# Reshaping a nanobody against a fungal IgE-binding protein

The target is an IgE-binding protein from Pleosporales, possibly just one domain of it, and the binder is a 122-residue nanobody. Every structure and binding effect described here is a computational prediction, with nothing measured.

Target sequence: MPTPSFTAHHHAASTAFRATQPPNPSIKLNVYILTSTLAIIPKPQTSSKMKTSVAFSALFANAMAQGYFGVMSARSASPVHLLPLEANGGHFFLSGENSAHCPSELGEEVCAAYPGNGTVLAGGEGTLSLGVVVPGGQQIYVAPDGALSYTQPHSVYKPEGSVVEGWSRTEGEALGQLSFSDGLVACPTVEGKPWQVYGQLPGLELSPDCLGFSAITVNTTGAVAWEY

Starting nanobody: QVQLQESGGGLVQAGGSLRLSCAASGNISSIKTSGWYRQAPGKERELVAGIFSNGATEYADSVKGRFTISRDNAKNTVYLQMNSLKPEDTAVYYCAVSTRYLGLSEEYFDYWGQGTQVTVSS

The two are predicted to dock like this:
């Protein structure tokens, strides 16, 4: 009997059932951290050994300070140059509307802080997510057909074989770059409509009409939508 | 509502310089992105330069190294410094602003100035 082969290293982690199970509310706090603070390791001499403490704090601060950013396409002399990446209807497009939504039951004051005037992302160190404030967040993935996609609010569902890893982000002074393993392309849809974004996957053939682009990042101060 | 007032256009010899200004008034706190576009006779309007709320800038290839966009937040004014001007820079220049924080596509700009003529003579 041949073993069912997932073949990709990160595929082994994604055999979750498709049923929407409630998340386990066992995230009461990392009690481990509280216990560790009880067993206080004597602070290393604070004199000249800043390297270890600073590196640890810097790494932790960098992870906490990983901010929000928007993405703009770059491909000179093409229809997909300098267009914003927008989350719409579970997929991503260059230009067009986004599906930002703030539930009215939160009230006008809360929703005024989330006007949905763009699509904001977070992460880019291995994984990628939308920059949102809806509980549970919204994770970005590349579907098996290559479509750049994101989870619905309150759901972890992704089609079997979706790729969540392979993202990297570099920062410049004012602009950065977001990369996916084998690259990003935009594919035409209907004339006059925004082009749809795909991630390239090994062995997947996308239309020859698709154009590769560089994803330029522009830092933002926070989420601008409750959810997408 | 945002109002934009442009100034600084005119006639200049090739190789010369001009500085365009775009002063914004009204609901200026809503402005996230500003840009300059131009339209030469018989051509479509094209992006010249843009500046985002975080200060990042982008330029059309035809003007890189010669033009500089900048912003003075105290005066609510966006500038376009145009150096080493060429006859092909002759156009009507438009200032535009958007309440969206990203994207330089024309459709995202909510408010436009009236345009100012720049003529570069050889």
């Amino acid at each position: 009997m041949p073993t069912p082969s997932f073949t990709a290293h990160h595929h082994a982690a994604s055999t979750a059932f498709r049923a929407t199970q409630p998340p386990n509310p066992s995230i009461k706090l990392n009690v481990y951290i509280l216990t560790s603070t009880l067993a206080i390791i004597p602070k290393p001499q604070t004199s000249s050994k800043m390297k270890t403490s600073v590196a640890f704090s810097a790494l932790f601060a960098n992870a906490m300070a990983q901010g929000y950013f928007g993405v703009m396409s770059a491909r000179s002399a093409s229809p997909v140059h300098l267009l914003p990446l927008e989350a719409n209807g579970g997929h991503f497009f260059l230009s067009g509307e986004n599906s930002a939504h703030c539930p009215s039951e939160l009230g006008e004051e809360v929703c005024a802080a989330y006007p949905g005037n763009g699509t904001v992302l977070a992460g880019g160190e291995g994984t990628l997510s939308l920059g949102v404030v809806v509980p549970g967040g919204q994770q970005i993935y590349v579907a098996p057909d290559g479509a750049l996609s994101y989870t619905q609010p309150h759901s972890v569902y992704k089609p079997e074989g979706s790729v969540v890893e392979g993202w990297s982000r570099t920062e410049g002074e004012a602009l950065g770059q977001l990369s996916f393993s084998d690259g990003l392309v935009a594919c035409p849809t209907v004339e006059g409509k925004p082009w749809q974004v795909y991630g390239q996957l090994p062995g997947l053939e996308l239309s020859p009409d698709c154009l590769g682009f560089s994803a330029i990042t522009v830092n933002t101060t926070g989420a601008v939508a409750w959810e997408y | 509502q945002v109002q934009l007032q442009e100034s600084g256009g005119g006639l200049v010899q090739a190789g010369g310089s001009l500085r365009l200004s775009c002063a914004a008034s009204g609901n200026i706190s809503s402005i996230k992105t500003s840009g300059w576009y131009r339209q030469a006779p018989g051509k479509e309007r094209e992006l010249v330069a843009g500046i985002f709320s975080n200060g990042a800038t982008e330029y059309a290839d035809s003007v890189k190294g010669r033009f500089t966009i900048s912003r003075d937040n105290a005066k609510n004014t966006v500038y376009l410094q145009m150096n080493s001007l060429k006859p092909e820079d002759t156009a009507v220049y438009y200032c535009a602003v958007s309440t969206r924080y990203l994207g330089l596509s024309e459709e995202y700009f909510d408010y436009w100035g009236q345009g100012t003529q720049v003529t570069v003579s050889s």

Residues are numbered sequentially along each chain, with no antibody scheme. The starting design engages through two loops. In CDR2, Phe52 rests on target Met72 and Val218, while Asn54 and Ala56 meet target Ala174. In CDR3, Leu102 covers target Gly70, Val71 and Val218, Leu104 hydrogen-bonds backbone to backbone with target Leu82, and Tyr108 lies against target Pro84 and Ser95.

All swaps are in the nanobody. Each variant is compared with the parent sequence, meaning the best design so far.

1. Does Asn54→Thr/Tyr101→Val gain or lose predicted affinity? Asn54 hydrogen-bonds to the backbone of target Ala174, and Tyr101 lies against target Asn117, Thr220 and Val224. Result: It loses affinity. The pose shifts, Thr54 lacks the hydrogen bond, and Val101 gives up target Thr220, though it gains a backbone bond to target Asn117. Either swap could be responsible.

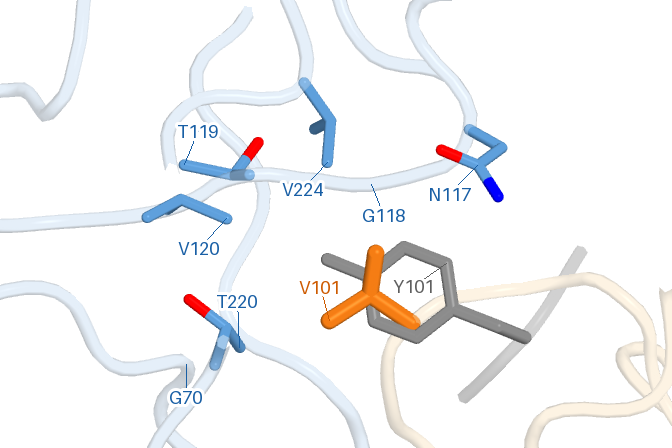
Tyr101→Val, with the old side chain gray, the new one orange, and target residues including Asn117, Gly118 and Val224 blue. Throughout, dashed lines are the polar contacts of just the one model drawn; the text follows the consensus of the predictions, so the two can differ.

2. Is predicted binding increased, decreased or unchanged by Glu58→Leu? This CDR2 glutamate leans on target Leu82. Result: Increased, and Leu58 joins the parent sequence. It touches the same residue in a shifted pose, probably suiting that greasy neighbor better than a charged group does.

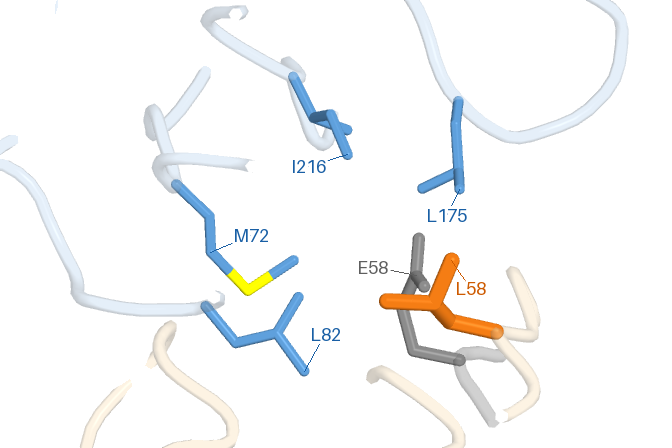
Glu58→Leu near target Met72, Leu82 and Leu175.

3. Is Asn54→His/Tyr101→Val/Gly103→Asp good or bad for predicted binding? Asn54 now only grazes target Ala174, Val218 and Asn219. Tyr101 keeps its neighbors, and Gly103 skims target Met72, Leu82 and Pro84. Result: Very bad. His54 reaches target Thr221, but Val101 holds only target Asn117, and Asp103 lands near the like-charged target Glu86. Repulsion may help explain why the pose shifts and Leu104 loses its hold on target Leu82.

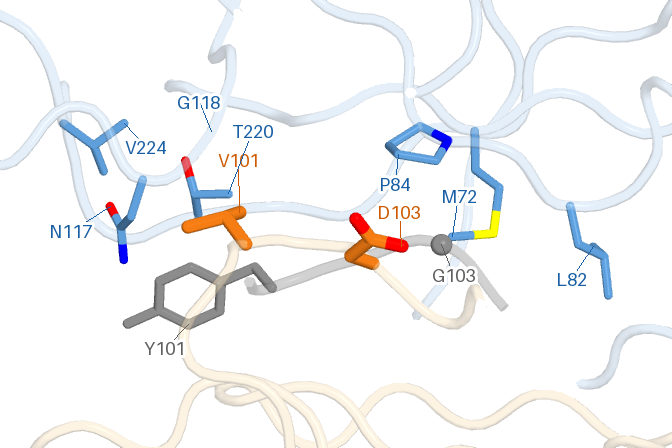
Tyr101→Val and Gly103→Asp near target Leu82, Pro84 and Asn117.

4. How does Asn54→Ser/Glu107→Arg change predicted affinity? Asn54 is still at the edge of target Ala174, and Glu107 brushes target Leu83 and Ser95. Result: It probably lowers it. Neither new side chain makes much contact, and the shifted Ala56 slips off target Leu175. A loosened CDR2 is one possible cause.

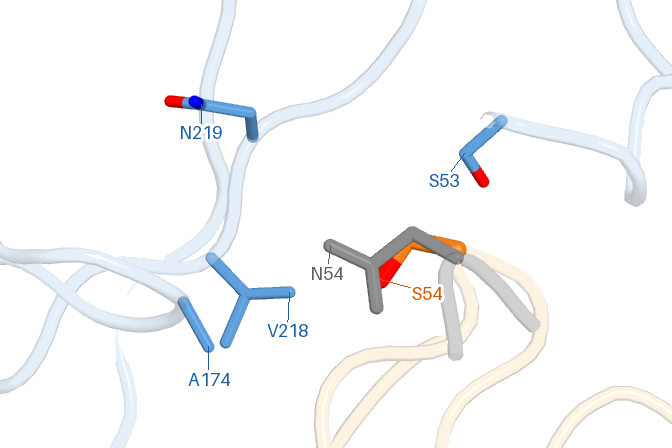
Asn54→Ser near target Ala174, Val218 and Asn219.

5. Is Tyr101→Glu/Leu102→Pro/Ser105→Ala a help, a hindrance or neither in the model? Tyr101 contacts target Asn117, Thr220 and Val224, Leu102 covers target Gly70, Val71 and Val218, and Ser105 shares a backbone bond with target Leu82. Result: A help, and all three enter the parent sequence. Glu101 has no lasting contact, but Pro102 adds target Met72, Ala105 nestles against target Leu82, and Asn54 regains its bond to target Ala174. Proline may also stiffen the loop, although no single swap can take the credit.

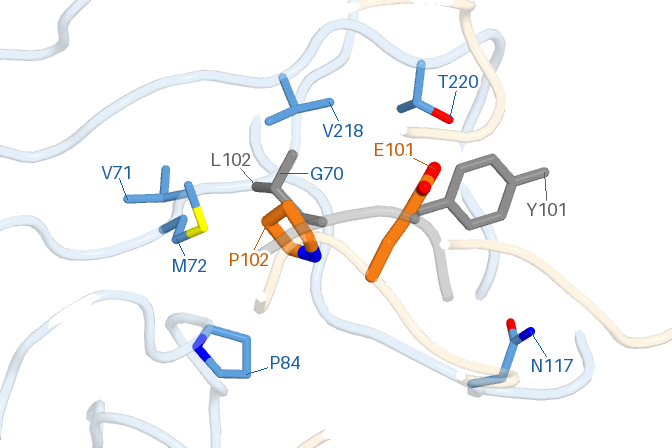
Leu102→Pro and Tyr101→Glu near target Val71, Met72, Asn117 and Val218.

6. How does predicted binding shift, if at all, with Lys32→Arg/Glu107→Arg? Lys32, in CDR1, grazes target Asn117, and Glu107 grazes target Leu83. Result: It hardly shifts, so the parent sequence stands. Arg32 stays marginal, and Arg107 settles against target Leu83 without evident benefit.

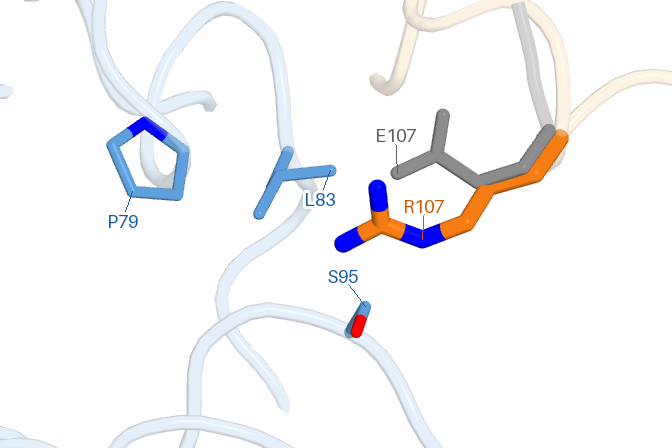
Glu107→Arg near target Pro79, Leu83 and Ser95.

7. Does Leu104→Ile/Glu107→Tyr gain or lose modelled affinity? Leu104 spans target Met72 and Leu82, while Glu107 has only its light touch on target Leu83. Result: It loses affinity. Tyr107 rests on target Leu83, but Ile104 no longer reaches target Met72, and the shifted Asn54 loses its bond to target Ala174. Isoleucine branches closer to the backbone and may fit less well, though the tyrosine could also contribute.

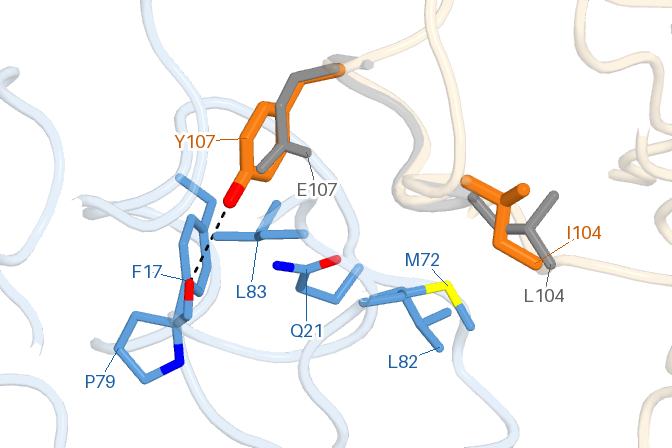
Leu104→Ile and Glu107→Tyr near target Met72, Leu82 and Leu83, with the old binder laid onto the new pose.

8. Does Phe52→Ser/Thr99→Ser leave predicted binding increased, decreased or unchanged? Phe52 sits among target Met72, Leu175 and Val218, and Thr99 just reaches target Asn117. Result: Greatly decreased. Ser99 behaves much like threonine, whereas Ser52 only skims target Val218. Asn54 also loses its bond to target Ala174, although Leu58 picks up target Leu82. Uncovering the ring's hydrophobic patch is the likeliest cost.

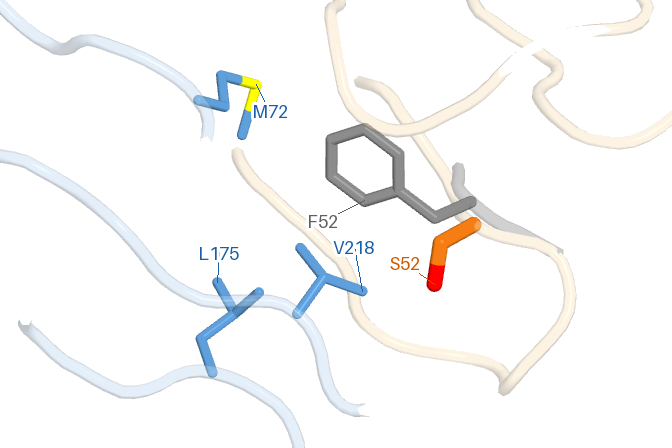
Phe52→Ser beside target Met72, Leu175 and Val218.

9. Is Ala105→Gly good or bad for computed binding? Ala105 both presses against target Leu82 and bonds to its backbone. Result: Bad. The backbone bond survives, but the packing disappears and the pose shifts. The methyl group seems to matter, and glycine may also make the loop floppier.

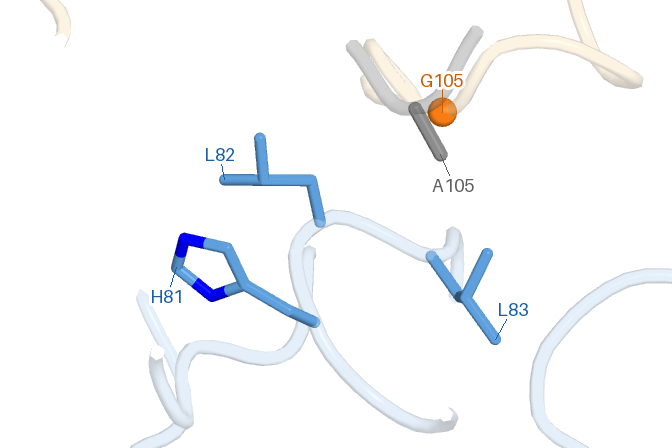
Ala105→Gly beside target His81, Leu82 and Leu83.

10. What does Glu107→Arg alone do to predicted affinity? The glutamate makes only glancing contact with target Leu83. Result: It probably leaves it unchanged, and the swap is not kept. Arginine merely brushes target Leu83 and Ser95, suggesting that charge matters little here.

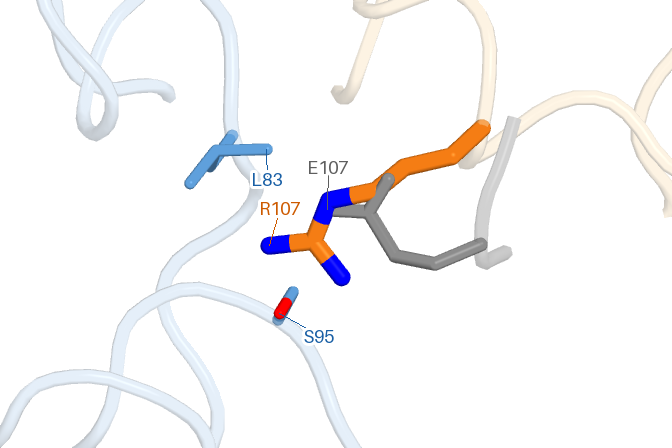
Glu107→Arg beside target Leu83 and Ser95.

11. What is the model's verdict on Glu107→Arg/Tyr108→Val: help, hindrance or neither? Glu107 borders target Leu83, and Tyr108 rests on target Pro84. Result: A help, and both enter the parent sequence. Arg107 lies against target Leu83, while Val108 lightly touches target Leu82, Leu83, Pro84 and Ser95. Since arginine alone is neutral, the gain points to valine or to the pairing. The contacts don't clearly explain it.

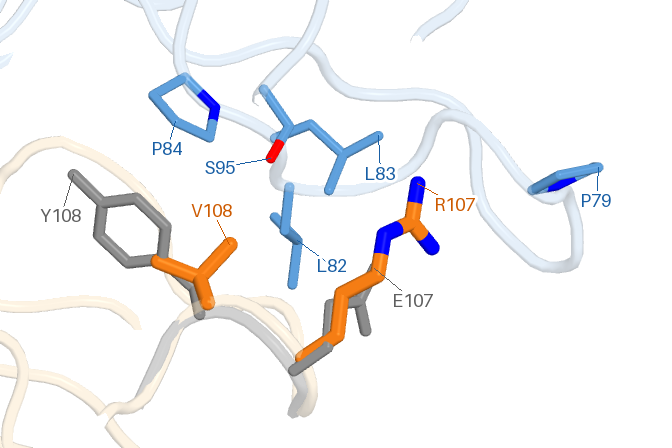
Tyr108→Val and Glu107→Arg near target Leu83, Pro84 and Ser95.

12. Which way, if any, does Leu58→Tyr shift predicted binding? Leu58 now only skims target Met72. Result: Sharply downward. The nanobody adopts a different pose, with Tyr58 grazing target Gln21. The larger, more polar ring may not fit the original arrangement.

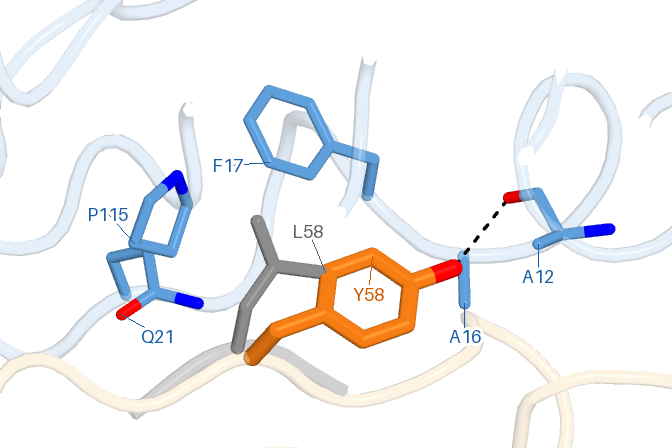
Leu58→Tyr near target Phe17 and Gln21, with the old binder laid onto the new pose.

13. Does Pro102→Glu/Gly103→Lys/Ala105→Glu gain or lose predicted affinity? Pro102 covers target Gly70, Val71, Met72 and Val218, Gly103 skims the surface beside it, and Ala105 meets target Leu82 and Leu83. Result: It loses a great deal. The model cannot place the nanobody reliably, so the new contacts are unknown. Three charges facing a largely nonpolar surface are a plausible cause.

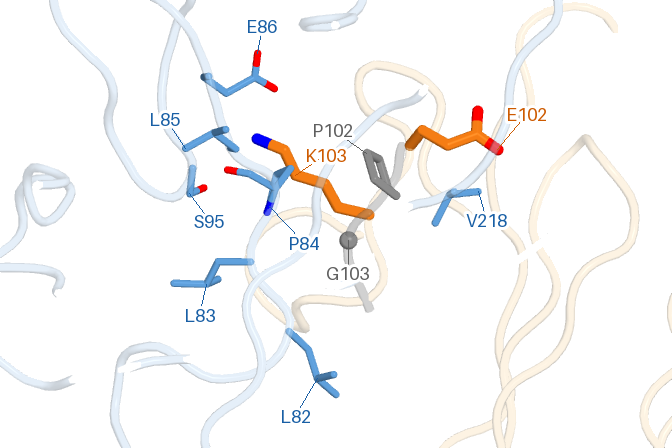
Pro102→Glu and Gly103→Lys near target Pro84, Glu86 and Val218, with the variant laid onto the earlier pose.

14. Is computed binding increased, decreased or unchanged with Phe52→Tyr/Arg100→Pro? Phe52 occupies its hydrophobic patch. Arg100 forms a salt bridge with target Glu86, bonds to the backbone of target Gly96 and leans on target Asn117. Result: Greatly decreased. No trustworthy pose emerges. Proline cannot reproduce arginine's polar bonds, and tyrosine may push a hydroxyl into a greasy spot, so either could be to blame.

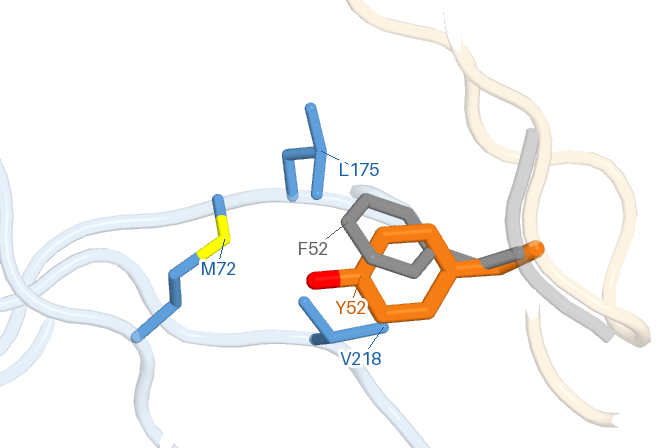
Phe52→Tyr near target Met72, Leu175 and Val218, with the variant laid onto the earlier pose.

15. Is Ala56→Pro/Ala105→Leu/Arg107→Lys good or bad for predicted binding? Ala56 rests on target Ala174 and Leu175, Ala105 on target Leu82 and Leu83, and Arg107 on target Leu83. Result: Very bad. In a different pose, Pro56 keeps its neighbors, Lys107 moves to target Glu86, and Leu105 has no stable contact. Leucine may be too bulky to preserve the backbone pairing, though it is not tested alone.

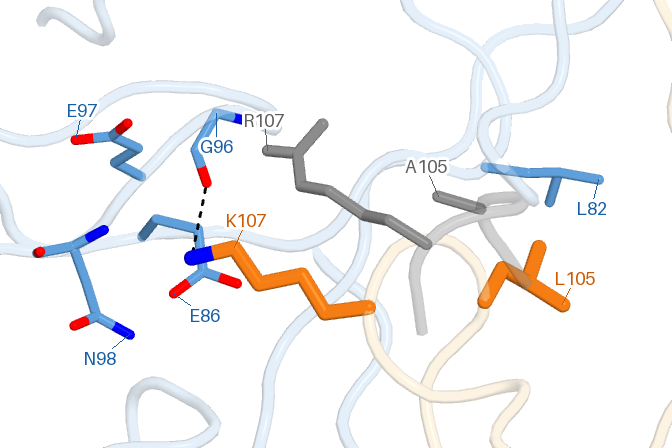
Arg107→Lys and Ala105→Leu near target Leu82 and Glu86, with the old binder laid onto the new pose.

The best design is variant 11, which carries Glu58→Leu/Tyr101→Glu/Leu102→Pro/Ser105→Ala/Glu107→Arg/Tyr108→Val. It is predicted to bind far better than the starting design, and its interface is modelled with confidence.

Final nanobody: QVQLQESGGGLVQAGGSLRLSCAASGNISSIKTSGWYRQAPGKERELVAGIFSNGATLYADSVKGRFTISRDNAKNTVYLQMNSLKPEDTAVYYCAVSTREPGLAERVFDYWGQGTQVTVSS

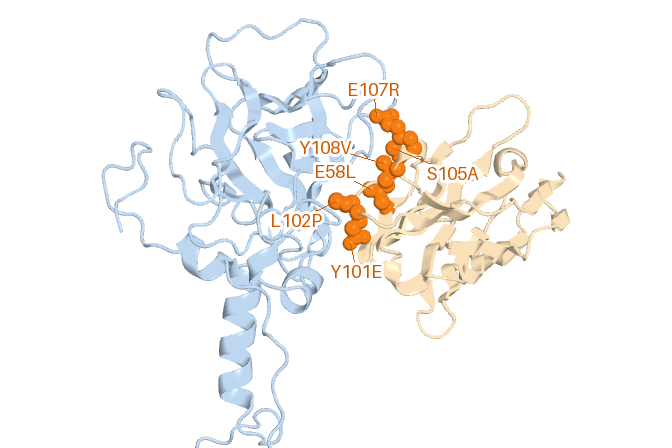
The final complex, with the target pale blue, the binder pale orange and side chains that differ from the start as orange spheres.

For this target, the predictions favor close, nonpolar coverage of its Met72, Leu82, Leu175 and Val218. The binder's Phe52, Pro102 and Leu104 supply most of it, with Ala56 alongside. Leu104 and Ala105 also bond to the backbone of target Leu82, and position 105 seems to want a side chain about the size of a methyl group.

Around that core, the favored polar contacts run from the binder's Arg100 to target Glu86 and Gly96, and from its Asn54 to the backbone of target Ala174 and Asn219. Leucine beats both glutamate and tyrosine at binder position 58. Position 107 accepts either charge, and 101 and 108 can do without their aromatic rings.

The predictions argue against glycine at 105 and tyrosine at 58. With less certainty, since these swaps come in groups, they also discourage replacing the binder's Phe52, Asn54, Arg100 or Leu104, adding bulk at 105, or putting charges at 102, 103 and 105.